A tyrosine on a loop stood out in the otherwise largely acidic site examined here, on a PepSY-like domain-containing protein from Bacteroides.

Target sequence: MKKLRTLLWAMALCMPLSALAGYAPAKVQAALKTMYPEATDIAWSRENNYYVADFITNGYETDVWLDTNANWIMTLTDLESTDTLSPAVYNAFAMGEYAAGQVEDVTQATFPKRPTVIVIEVGQQNMDIKYQLFYATDGTLIQAVNMGYGDGKLWPDTFNF

Starting binder, a 63-residue minibinder of two helices: LFFLFRSYLAFRRDLYRYYYRLYKRSRDRLRRSGGSSPSDYFTYLDFKRRYKAERRAYLAALA

The two are predicted to dock like this:
Amino acid sequence: MKKLRTLLWAMALCMPLSALAGYAPAKVQAALKTMYPEATDIAWSRENNYYVADFITNGYETDVWLDTNANWIMTLTDLESTDTLSPAVYNAFAMGEYAAGQVEDVTQATFPKRPTVIVIEVGQQNMDIKYQLFYATDGTLIQAVNMGYGDGKLWPDTFNF
Amino acid sequence: LFFLFRSYLAFRRDLYRYYYRLYKRSRDRLRRSGGSSPSDYFTYLDFKRRYKAERRAYLAALA
Repeated sequence: MKKLRTLLWAMALCMPLSALAGYAPAKVQAALKTMYPEATDIAWSRENNYYVADFITNGYETDVWLDTNANWIMTLTDLESTDTLSPAVYNAFAMGEYAAGQVEDVTQATFPKRPTVIVIEVGQQNMDIKYQLFYATDGTLIQAVNMGYGDGKLWPDTFNF
Repeated sequence: LFFLFRSYLAFRRDLYRYYYRLYKRSRDRLRRSGGSSPSDYFTYLDFKRRYKAERRAYLAALA
């Protein structure tokens, strides 16, 4: 019994992160491998009728969303901060009414057939205000959403402006 | 078997993935509350910030 418990602990510590996060069907995994042949240490999750691959590529945390038929739906890239934004988007944010808040997240959303969107999450010191700001790459503010204390999760239909 | 051979990279990866799970769990709890719990919100932010810090440390170890 002690040897079995020790072995189970050792197996848990040695397990790859993908085994801890769940699995996707082979067809979905193959589609991701075609898109990102160098990707390693992929953590899979199920989000309703989507599969999401979470891994690091080109120095960024990346979430690739695929449907149950292995079609690519969107890629969410965590840019960390506003530092890598184009001047158009950075200036639009910096000169806008939300620039005084604390930037909590900067996400680039890319799609097969839709324009790229930059999402800036800005928290306020008061407890009732969190905004998601959706920018076109030319700096146009498409939408600002007051999320309150919501998690700000980005779904494929979030981008159906 | 606690003394399993581990590289520094494997340690950093396991650690940031651990905080990833805590961050996701706290986010799911916050979502269930419909955004009505300030304490759940600040717990979620704390785990998100910790997760991003550990991810940054892993990226630095890769460089």

All structures were computed, and every effect on binding was judged from a predicted interface rather than measured. Each variant was compared with the reference, the best design up to that point.

The first variant combined F42L and K48N in the binder's second helix. F42 had grazed target M127, while K48 had formed salt bridges with target D105 and E121, close to the like-charged K130. The variant was predicted to bind worse. It could not be placed on the target with confidence. Neutral, shorter asparagine cannot make those salt bridges, a plausible cause, although the two replacements were not separated.

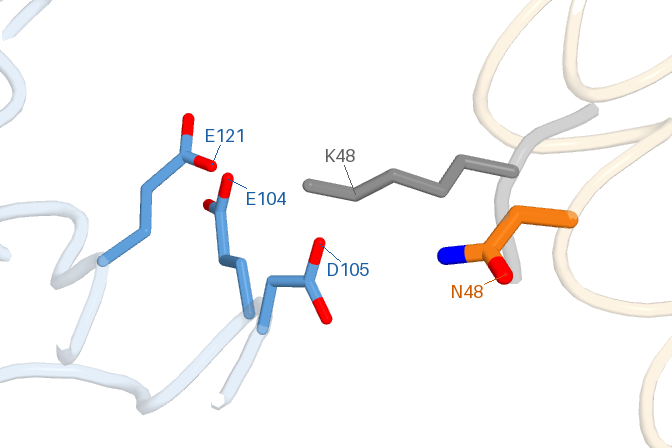
K48N near target E104, D105 and E121, with the old side chain gray, the new one orange and target residues blue. These views use one predicted model apiece and draw its polar contacts as dashes; some don't hold up in repeat predictions, and the text doesn't count them.

P38L and Y41A were made together, early in the second helix. Both original residues had rested against target Y149, the loop tyrosine, and binder Y41 had also met target K130. Modelled binding was less tight than for the reference, and no reliable pose emerged. Alanine removes an aromatic ring, and leucine changes the shape and backbone freedom of proline; either could have spoiled the fit around target Y149.

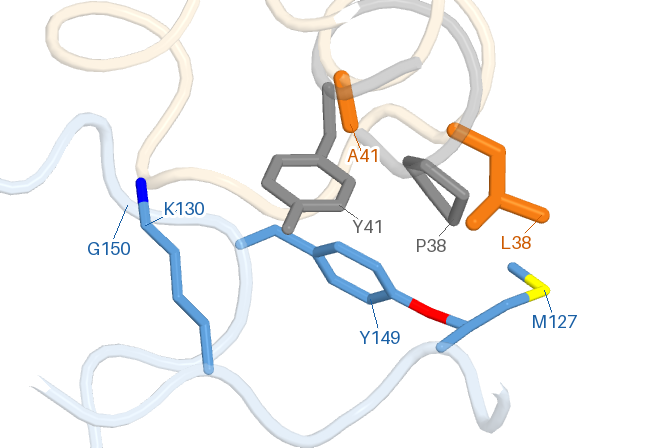
Y41A and P38L, laid onto the reference pose, with target M127, K130, Y149 and G150.

R56I replaced an arginine late in the second helix that had paired with target E80. On this prediction, the replacement would weaken binding. The binder's position became uncertain, perhaps because isoleucine offered the glutamate neither a charge nor a hydrogen bond.

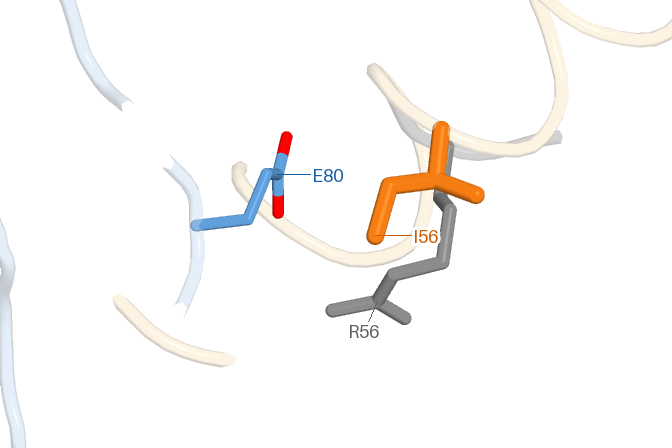
R56I, laid onto the reference pose, with target E80.

P38W altered only the binder proline that lay against target Y149. What it produced was weaker computed binding, without a dependable pose. Tryptophan may have been too bulky here, or the start of the helix may have relied on proline's rigidity. The earlier variant containing leucine was consistent with either reading.

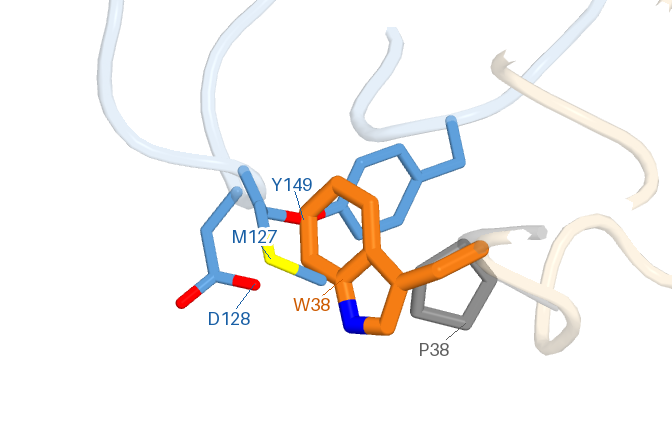
P38W, laid onto the reference pose, with target M127, D128 and Y149.

K24R exchanged one basic residue for another in the first helix, where the lysine had only brushed target S45 and E47. The variant probably bound about equally, by the calculation. Arginine still skimmed S45. In a shifted pose, the salt bridge to target D41 passed from binder R13 to R17, which lost its salt bridge to target D54 and its hydrogen bond to the D41 backbone. Keeping the charge at a marginal position apparently made little difference.

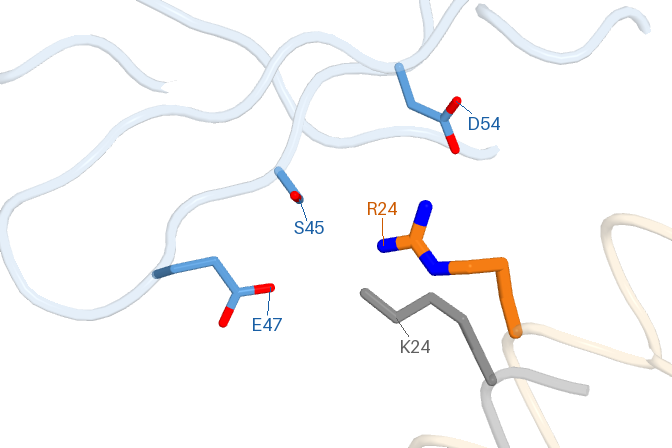
K24R with target S45, E47 and D54.

R17L removed a well-connected arginine from the first helix. It had formed salt bridges with target D54 and E61, hydrogen-bonded to the backbone of target D41 and D54, and touched target L17. The variant was expected to bind about as tightly as the reference. The leucine settled against target L20, the pose moved, and binder Y58 left target I56. The new hydrophobic contact may have offset the losses, or the arginine may have contributed less than its contacts suggested.

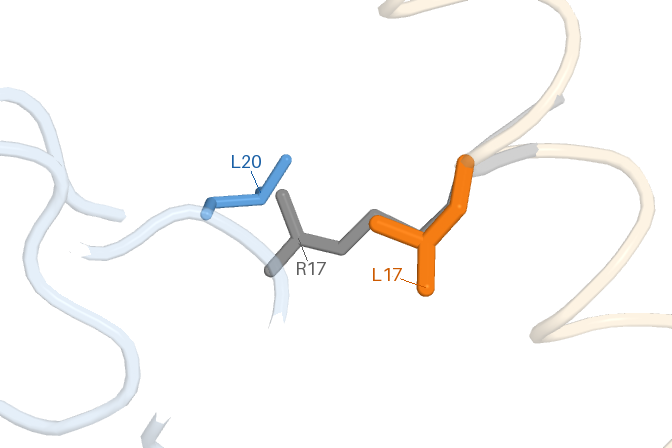
R17L, with the old binder laid onto the new pose, beside target L20.

Y41I changed only the binder tyrosine that had lain against target K130 and Y149. The prediction was that this would make binding weaker. No trustworthy placement was found. As the variant containing alanine had also lost ground, the position seemed to need more than hydrophobicity, probably a broad ring able to reach both target side chains.

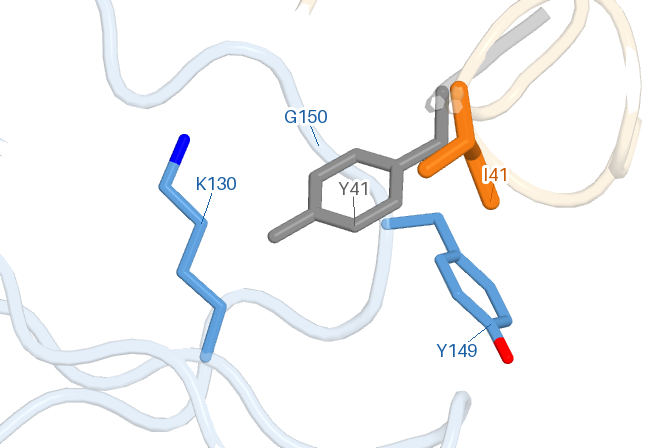
Y41I, laid onto the reference pose, with target K130, Y149 and G150.

R6L lay near the binder's N-terminus, where the arginine had made no lasting contact with the target. It left computed binding essentially unaltered. Leucine made no lasting contact either, suggesting that the position lay outside the working interface.

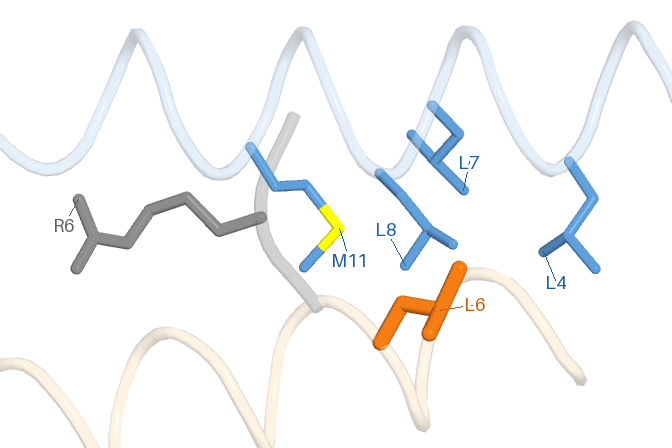
R6L, with the old binder laid onto the new pose, and target L4, L7, L8 and M11.

R6I put a beta-branched side chain in place of the same unengaged arginine. This variant was predicted to bind about equally well. Isoleucine also found no stable partner, although the pose shifted, separating binder R17 from target D54 and binder Y58 from target I56. Those contacts again appeared dispensable.

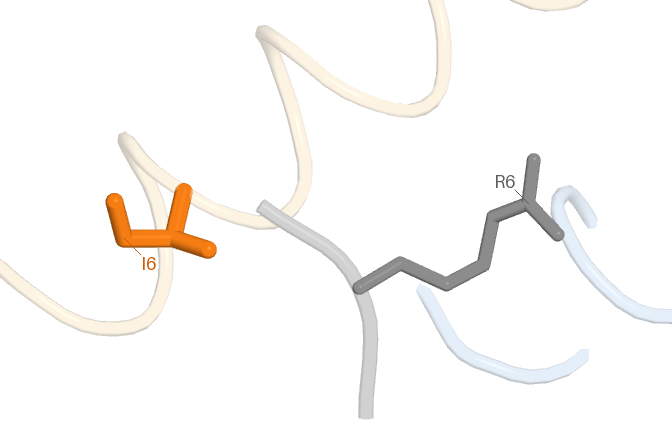
R6I, with the old binder laid onto the new pose and no target residue close enough to draw.

L4P and Y58F altered opposite ends of the binder. L4 had had no persistent partner, whereas Y58 had leaned on target I56. Modelled binding was about as tight as that of the reference. Neither new residue held a contact, and in the adjusted pose binder R21 met target L20. Tolerance of a helix-breaking proline and of the lost I56 contact suggested that neither position carried much of the interface.

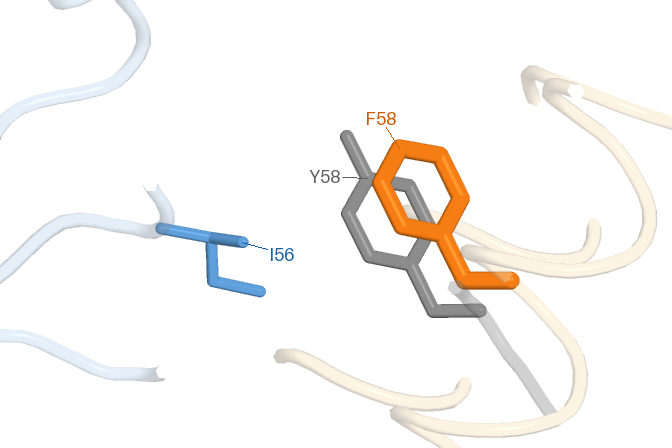
Y58F with target I56.

K48I replaced only the binder lysine that had bridged target D105 and E121. On this prediction, binding would be weaker. The complex had no well-defined pose. Polar asparagine and hydrophobic isoleucine had now both appeared in weaker variants, pointing to a need for positive charge between these carboxylates, despite the nearby target K130.

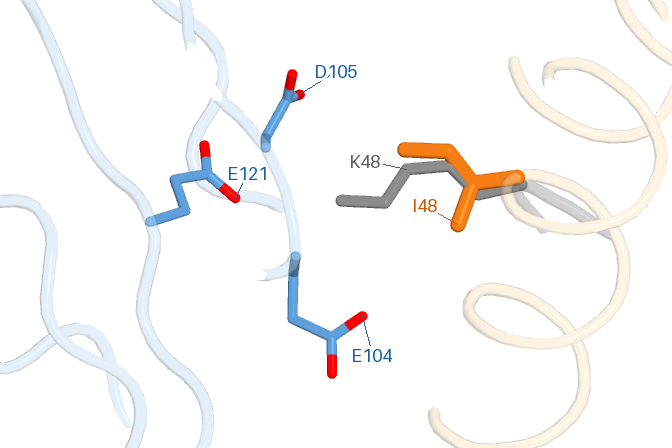
K48I, laid onto the reference pose, with target E104, D105 and E121.

R56F placed an aromatic ring where the binder arginine had formed a salt bridge with target E80. The result was weaker predicted binding, with the binder's placement unresolved. Phenylalanine and isoleucine differ in shape but are both nonpolar, so the loss of a charged, polar side chain was the simplest shared explanation.

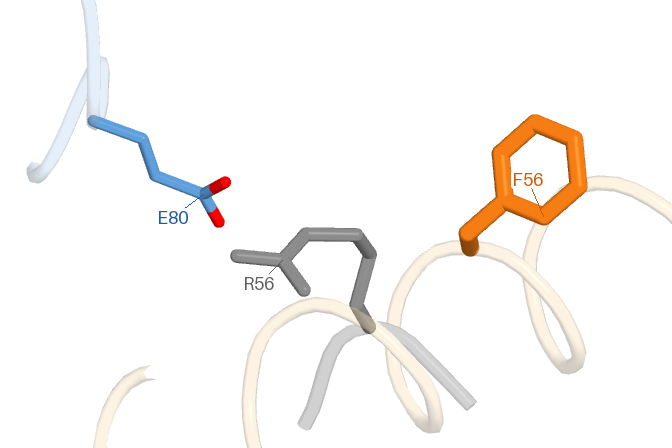
R56F with target E80.

L45K introduced a charge midway along the second helix, where leucine had made glancing contact with target E104. The variant probably bound worse, according to the calculation, and gave no credible pose. The contacts did not explain this, since lysine might have been expected to suit a glutamate. It may have crowded the binder's own K48 and R49 with more positive charge, or removed useful hydrophobic surface.

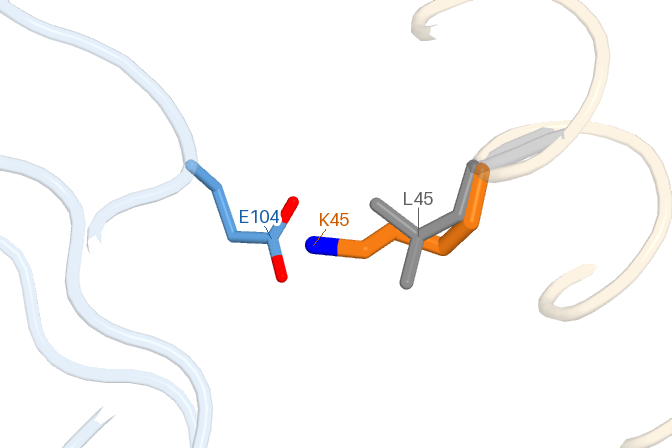
L45K, laid onto the reference pose, with target E104.

R31A shortened an arginine late in the first helix that had lain against target D151, close to the positive charge of target K153. The variant was predicted to bind far more tightly and became the reference. Alanine only grazed D151. As the pose shifted, binder K24 gained a hydrogen bond to target S45, while the salt bridges from binder R13 to target D41 and from binder R56 to target E80 were lost. Relief of repulsion from K153, or of crowding at this loop, may have let the binder seat better. The gain also showed that the E80 salt bridge was not essential in every pose.

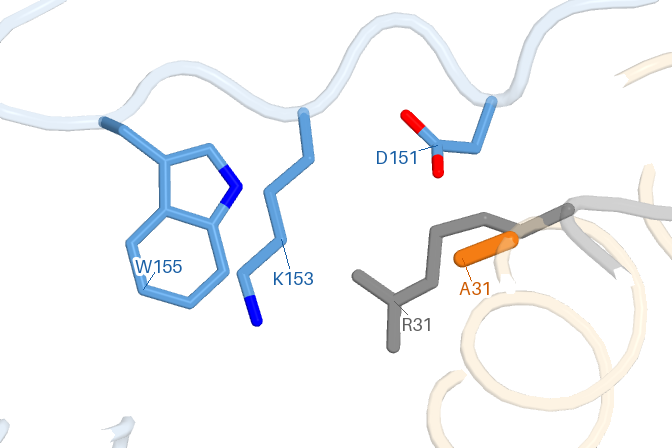
R31A with target D151, K153 and W155.

R13Y and F42Y were added to the R31A design, one in each helix. Binder R13 had been resting against target D41, and binder F42 against target D128. On this prediction, the pair would make binding stronger, and both were carried forward. Y13 kept the contact with D41, and the new hydroxyl of Y42 allowed a hydrogen bond to D128. The pose moved again, bringing target E61 into a hydrogen bond with binder Y16 and a salt bridge with binder R17. R17 gave up its hydrogen bonds to the target backbone, and binder K48 was no longer close to target K130. Tyrosine plausibly suited an aspartate better than phenylalanine did, but neither replacement could be credited alone.

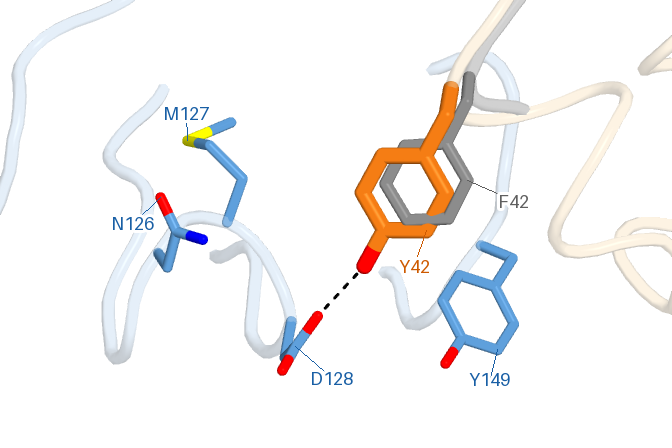
F42Y with target N126, M127, D128 and Y149.

G35H added a side chain in the loop between the helices, where glycine had just reached target Y149 and G150. What it produced was essentially unaltered computed binding, so it was not kept. Histidine lay against target Y149, G150 and D151 and hydrogen-bonded to D151, but binder Y41 lost contact with target K130. That loss, or the loss of glycine's flexibility, may have cancelled the benefit.

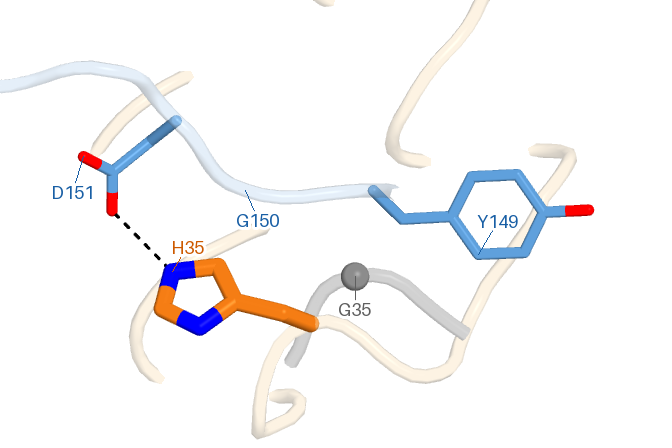
G35H with target Y149, G150 and D151.

The best design overall carried R13Y, R31A and F42Y. Its interface was modelled with confidence, and it was predicted to bind far better than the starting binder.

Final sequence: LFFLFRSYLAFRYDLYRYYYRLYKRSRDRLARSGGSSPSDYYTYLDFKRRYKAERRAYLAALA

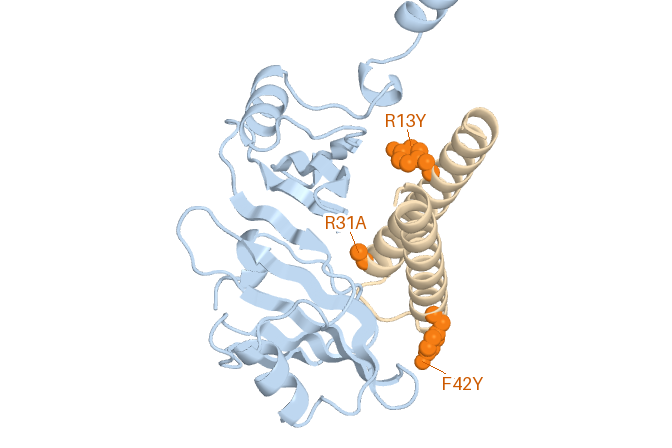
The whole final complex, with the target pale blue, the binder pale orange and side chains that differ from the start as orange spheres.

The predictions favored a second helix presenting long, basic side chains to the target's acidic surface. Lysine at binder position 48, facing target D105 and E121, and arginine at 56, which again met target E80 in the final model, were preferred to uncharged residues. Binder R49, K52 and R55 extended this network to target E104, D78 and E61, but were never varied. Around target Y149, the predictions favored proline at binder position 38 and tyrosine at 41, along with leucine at 45, which finally rested on target M127. Tyrosines at binder positions 13 and 42, against target D41 and D128, were favored as a pair. Binder positions 4, 6, 17, 24, 35 and 58 tolerated the replacements tried.

Positive charge was not favored everywhere: alanine at binder position 31, near target D151 and K153, was predicted to be much better than arginine. The predictions argued against a long, basic residue there, and against lysine at binder position 45, a bulky ring at 38, an aliphatic residue at 41 and nonpolar residues at 48 or 56.